Interviewer: The target is the ATP-dependent Clp protease proteolytic subunit from Chaetothyriales.

Target sequence: MYINSPGGSVTAGLSIYDCMQYIVPEVSTLVLGQAASMGSLLLAGGAPGKRYCLPHSSVMLHQPSGGHYGTAADIAIHAKEILRVRTQLNRIYERHLTPKNKDKKMTVEDIEKMMERDYFLSAEEALELGVVDEILASRKKKPEDGEKDKEGT

Starting minibinder: RRIIAEQSYRDEEQLMTIVTVEDDDTGEEQPIFLVAPPDSSVTVRVEGDYLLIDFNGLEVEIPLN

Here is the predicted structure of the unmutated complex.
Amino acid sequence: MYINSPGGSVTAGLSIYDCMQYIVPEVSTLVLGQAASMGSLLLAGGAPGKRYCLPHSSVMLHQPSGGHYGTAADIAIHAKEILRVRTQLNRIYERHLTPKNKDKKMTVEDIEKMMERDYFLSAEEALELGVVDEILASRKKKPEDGEKDKEGT
Amino acid sequence: RRIIAEQSYRDEEQLMTIVTVEDDDTGEEQPIFLVAPPDSSVTVRVEGDYLLIDFNGLEVEIPLN
Repeated sequence: MYINSPGGSVTAGLSIYDCMQYIVPEVSTLVLGQAASMGSLLLAGGAPGKRYCLPHSSVMLHQPSGGHYGTAADIAIHAKEILRVRTQLNRIYERHLTPKNKDKKMTVEDIEKMMERDYFLSAEEALELGVVDEILASRKKKPEDGEKDKEGT
Repeated sequence: RRIIAEQSYRDEEQLMTIVTVEDDDTGEEQPIFLVAPPDSSVTVRVEGDYLLIDFNGLEVEIPLN
């Protein structure tokens, strides 16, 4: 039986992703510290303009990995399923990685290559590739004492 | 505005907190997904037009609709 996937809850994560896309309210997403595995998928799946991170957050984009100990036939069955899920994830990332500079738009092929080698992103790289829309660098002072603290509602 | 639902899921890789805020005047709901390392402390409250998030003692805010 195969259980060695870094994205161990891929089915659960994809179900949450489907709900995010299905419901009427736009979903905001924020990464605090680090987004890994399915957390990165859900982060990217937030509504355009409402995906946030902090300046020193990291985002790990990761393809499913796996293995199986058993007969050659069973190994092949599990490998086929992992590849099917990988294809689904790559399509979701391609849909949601929406850089402001369209010359930076990654194709499915670019995503496959990135997932093989460089899957850790700094906050600035995540912004550049369109995983997030804004880096929250500092909080405006809202207890008031002198300075403008917030923009309207 | 008020929090009408707050749910957290934690495993070895992530802490995920889903917060739903309702605008009392319009009834509109705004779900917010917070993703953090699994050993994090994350608490939330509404203050005016912002969701305030305490992440391990660091306060972060997100504007509400």

All structures and effects here are computed, not measured. What happens with binder mutations F to S at position 33 and D to E at position 49?

Designer: This variant is expected to be a far weaker binder. Originally, binder F33 lies against target I16, M20, V27 and T29, from a strand that pairs with a target strand. Position 49 is in a loop without lasting contact. The variant cannot be placed reliably, but losing the hydrophobic ring is the likelier cause.

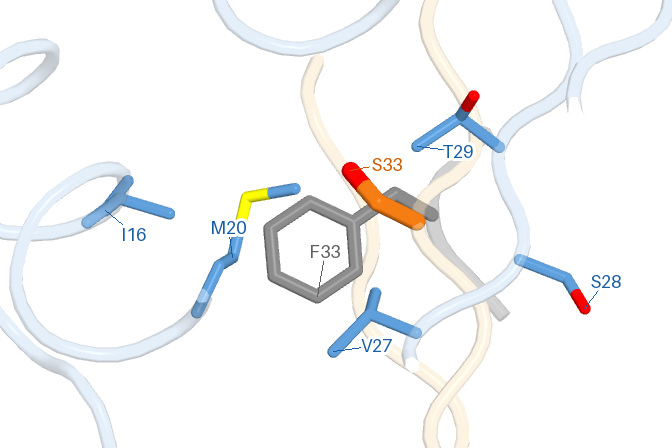
F to S at position 33 near target I16, M20, V27 and T29, with the old side chain gray, the new one orange and target residues blue. Throughout, dashed lines are the polar contacts of just the one model drawn; the text counts only contacts that most of the models share.

Interviewer: What about Y to Q at position 9 and V to M at position 60?

Designer: The calculation disfavors it. Position 9 only grazes the target either way. Binder M60 keeps valine's contact with target L54 and adds L32, but binder F33 slips off target M20 and V27, which may outweigh that gain.

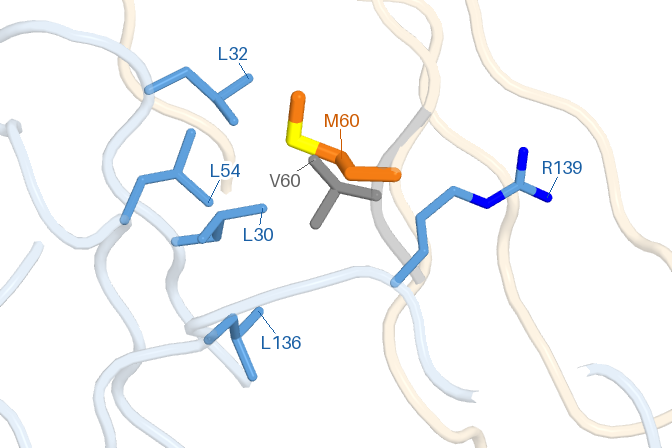
V to M at position 60, with target L32 and L54.

Interviewer: And D to M at position 11, L to E at 34, D to E at 49 and E to D at 61?

Designer: That is far inferior by the score, and its placement is uncertain. Glutamate puts a charge where binder L34 rested on target L30, and the shorter aspartate may not reach target R139, the salt-bridge partner of binder E61. Both are plausible causes, but neither is isolated.

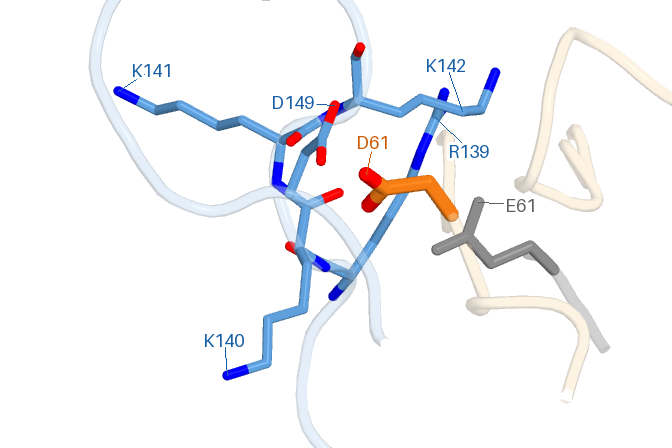
E to D at position 61, overlaid on the earlier design's pose near target R139.

Interviewer: How about P to H at position 31, V to S at 35, F to M at 55 and E to S at 59?

Designer: A weaker binder is expected. Binder H31 adds a backbone hydrogen bond to target E26. However, binder S35 trades packing against target A35 and G39 for a hydrogen bond, position 55 leaves target G33, and position 59 loses its salt bridge to target R139. The new bonds apparently do not cover the losses.

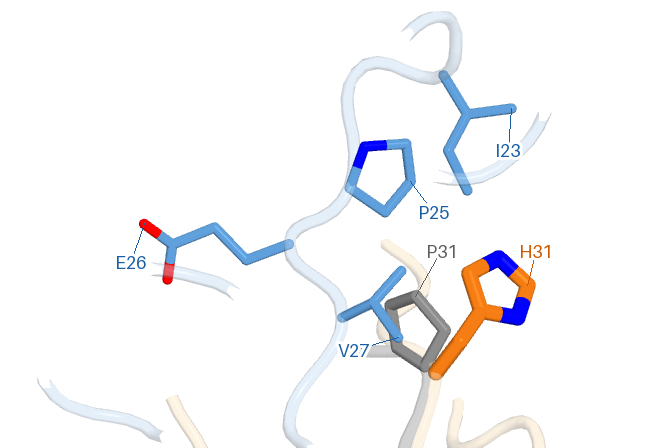
P to H at position 31, with target I23, P25, E26 and V27.

Interviewer: What comes of E to M at position 13 and F to H at position 55?

Designer: The score is essentially unchanged. Loop position 13 gives up its hydrogen bond to target S37, and binder H55 keeps target L32 but not G33. Binder A36, V42 and I53 close in on that leucine, perhaps compensating.

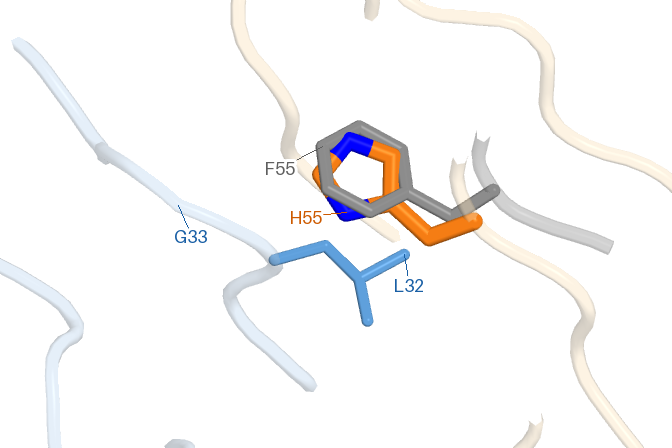
F to H at position 55, with target L32 and G33.

Interviewer: And P to V at position 31 with F to Y at position 55?

Designer: This is favored by the calculation and becomes the working design. Unlike proline, valine has a backbone NH to donate, and binder V31 extends the strand pairing to target E26. Binder Y55 stays on target L32. The longer pairing may help, though histidine makes the same bond in a disfavored variant, and the tyrosine could share the credit.

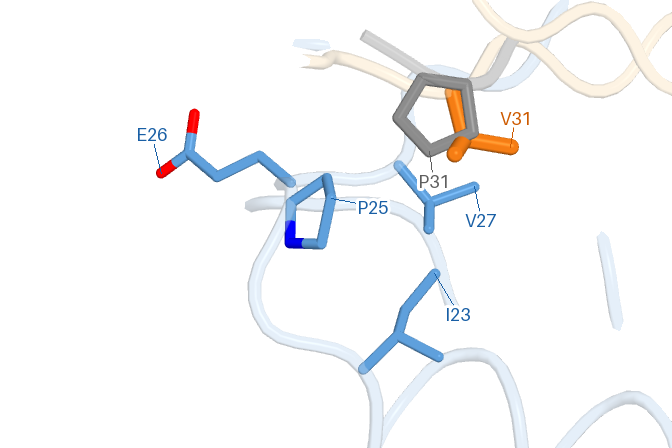
P to V at position 31, with target I23, P25, E26 and V27.

Interviewer: What about E to Q at position 13 and A to D at position 36?

Designer: It is inferior to the working design by the score. Binder Q13 loses the hydrogen bond to target S37, while binder D36 replaces a methyl group with a charge against target L32. Since losing that bond is tolerated in the methionine variant, I suspect the charge.

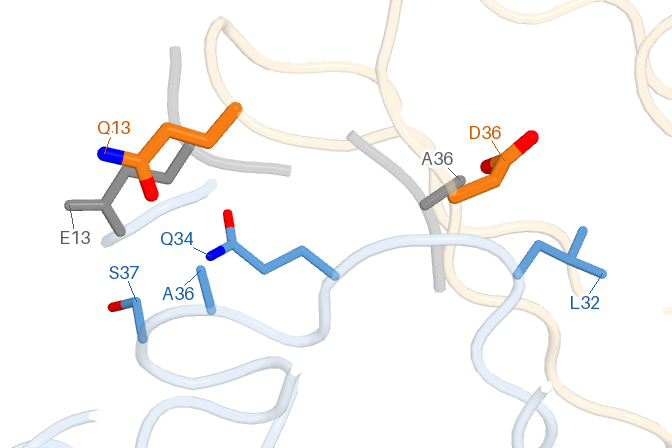
E to Q at position 13 and A to D at position 36, with target L32 and S37.

Interviewer: How do Q to R at position 14, F to L at 33, V to F at 35 and V to I at 60 fare?

Designer: The variant is expected to be a stronger binder, and all four mutations carry forward. Binder F35 reaches target V31 and L42, plausibly filling hydrophobic space that valine cannot. Binder L33 contacts target M20 and T29, binder I60 stays on target L54, and binder R14 only skims the surface. Their separate contributions are unresolved.

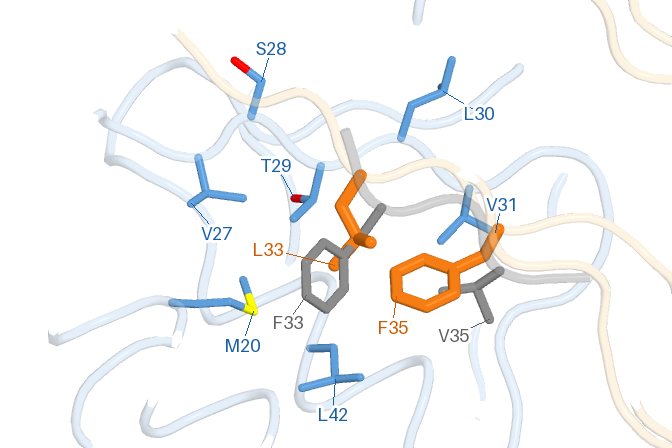
F to L at position 33 and V to F at position 35, with target M20, T29, V31 and L42.

Interviewer: And V to M at position 42 with I to F at position 62?

Designer: The calculation disfavors the pair. Position 42 still just brushes target L32, while binder F62 keeps target L30 and Y52 and adds S28. These contacts do not explain the decline.

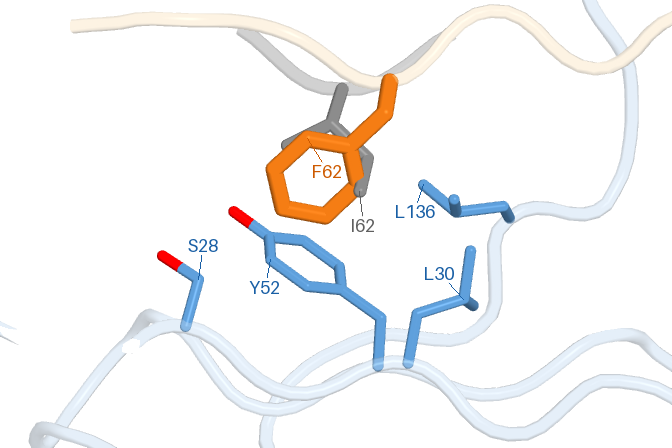
I to F at position 62, with target S28, L30 and Y52.

Interviewer: What of R to K at position 14, M to Y at 16, and E to M at both 59 and 61?

Designer: That is expected to be a weaker binder. Binder Y16 keeps target I16 and gains L42, but positions 14 and 59 lose their faint contacts, and binder M61 cannot form the salt bridge to target R139. Removing acids beside this basic target loop probably hurts.

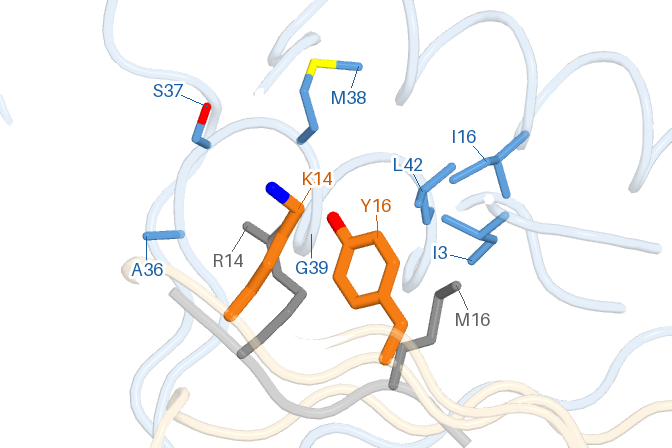
M to Y at position 16 and R to K at position 14, with target I16, G39 and L42.

Interviewer: How about R to F at position 14, A to W at 36, Y to F at 55 and I to F at 62?

Designer: It is strongly disfavored by the calculation. Binder F14 meets target G39 and binder W36 stays on target L32, but the binder shifts. Positions 55 and 60 lose target L54, and position 62 loses target L30. The added bulk may prevent a close fit.

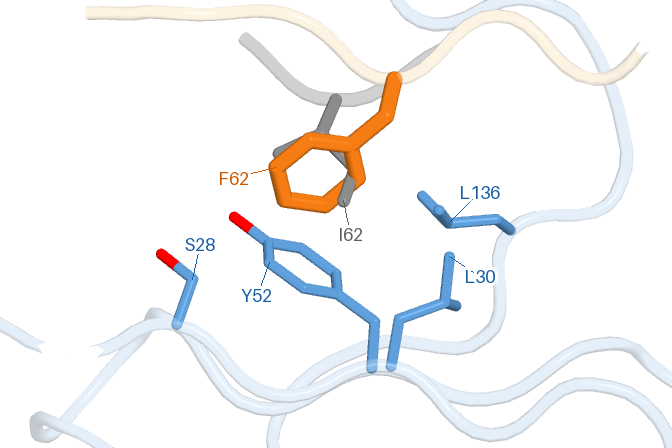
I to F at position 62, with target S28, L30, Y52 and L136.

Interviewer: And Q to E at position 30 with L to F at position 33?

Designer: By the score it is about level, so the working design stays. Binder E30 gains a salt bridge to target K50, and binder F33 adds target I16 and V27, while binder V31 loses that valine. The contacts leave unclear why the gains bring no benefit.

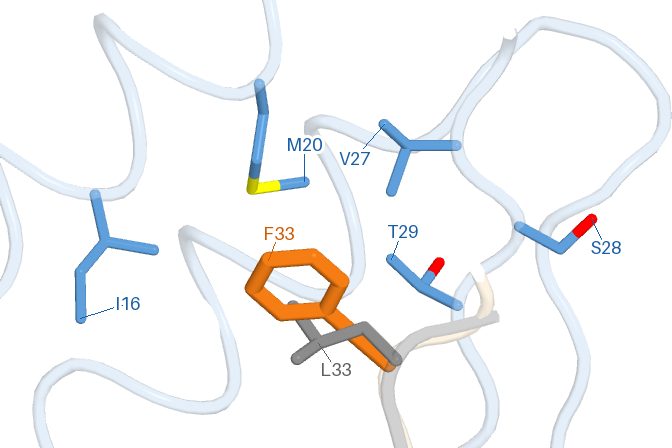
L to F at position 33, with target I16, M20, V27 and T29.

Interviewer: What if L to F at position 33 comes with R to Q at position 14?

Designer: This variant is superior by the score and becomes the working design. Both starting residues return, and the binder repositions. Where arginine made only glancing contact, binder Q14 hydrogen-bonds to the backbone of target Q34 and A36. Binder F33 again gains target I16 and V27. As the ring brings no net benefit alongside binder E30, the glutamine or the combination probably matters.

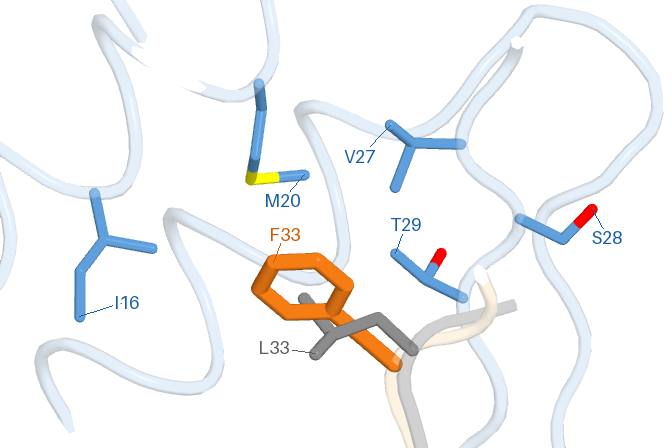
L to F at position 33, beside target I16, M20 and V27 through T29.

Interviewer: What about E to P at position 12 and T to I at position 17?

Designer: The calculation has no real preference. Neither the loop position nor the strand position holds contact with the target, before or after.

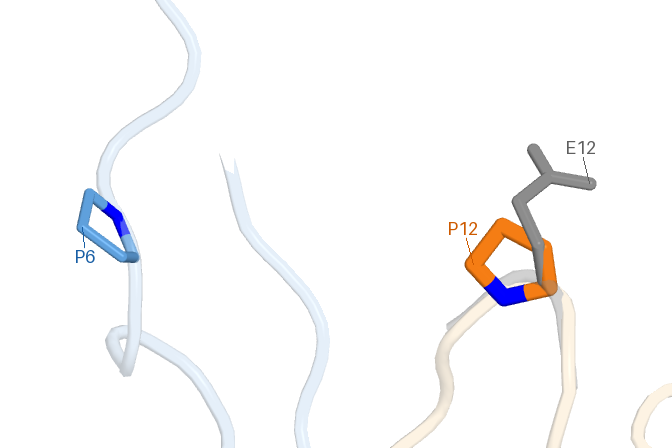
E to P at position 12, with target P6.

Interviewer: And F to N at position 33 with F to M at position 35?

Designer: A weaker binder is expected. The backbone pairing survives, but binder N33 loses all the ring's packing, and binder M35 keeps target T29 and L43 while losing A35, G39 and L42. This suggests that the pairing needs hydrophobic side chains to support it.

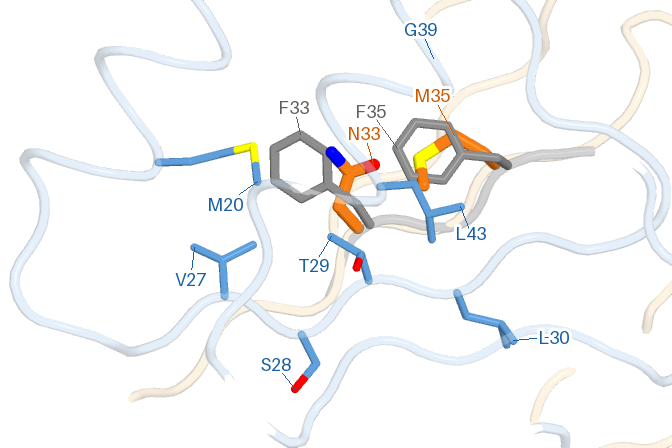
F to N at position 33 and F to M at position 35, with target M20, T29, G39 and L43.

Interviewer: How about Q to L at position 7, S to T at 41, I to V at 60 and I to M at 62?

Designer: It is expected to bind about equally well and is not kept. Positions 7 and 41 stay off the interface. Binder V60 retains target L54 and adds L32, and binder M62 goes from light contact to resting on target S28, L30, Y52 and L136, without evident benefit.

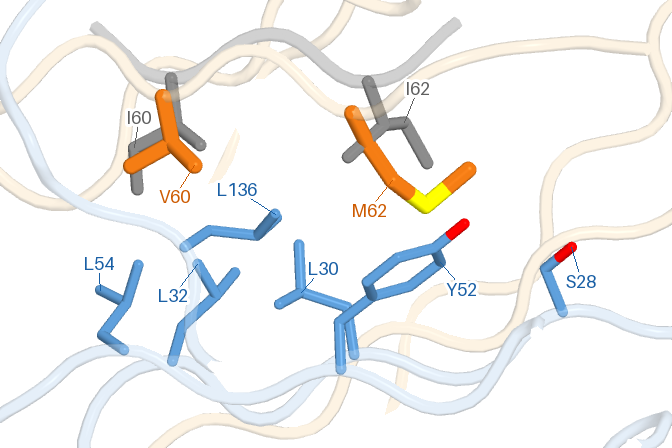
I to M at position 62 and I to V at position 60, with target L30, L32, Y52 and L54.

Interviewer: Which design ranks highest overall?

Designer: The working design with Q14 and F33 restored, which is far superior to the start by the score and has a confidently predicted interface. It carries P to V at position 31, V to F at 35, F to Y at 55 and V to I at 60.

Final sequence: RRIIAEQSYRDEEQLMTIVTVEDDDTGEEQVIFLFAPPDSSVTVRVEGDYLLIDYNGLEIEIPLN

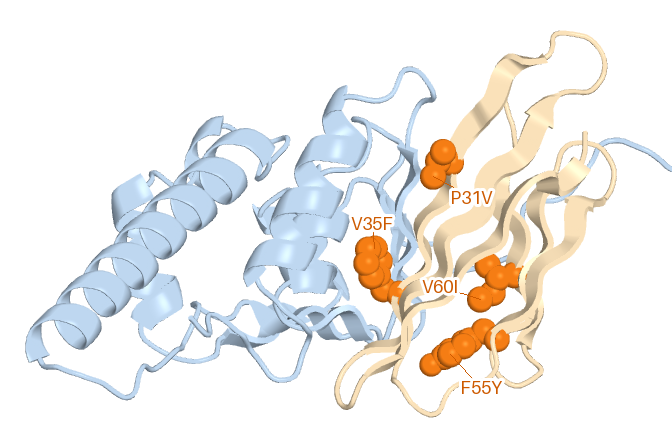
The final complex, with the target pale blue, the binder pale orange and side chains that differ from the start as orange spheres.

Interviewer: What does this target want from a binder?

Designer: The predictions favor a strand at binder positions 31 to 35 that pairs with target E26 through L32. It carries valine at 31, leucine at 34 against target L30, and phenylalanines at 33, against target I16 and M20, and at 35, against target G39, L42 and L43.

Around it, they favor glutamine at 14 for bonding to the target backbone, tyrosine at 55 and a branched hydrophobic residue at 60 over the target's L32 and L54 patch, and glutamates at 59 and 61 facing target R139. They disfavor variants with small polar residues at 33 or 35, acids at 34 or 36, or phenylalanine at 62, although each of these preferences is inferred from mutations made in combination.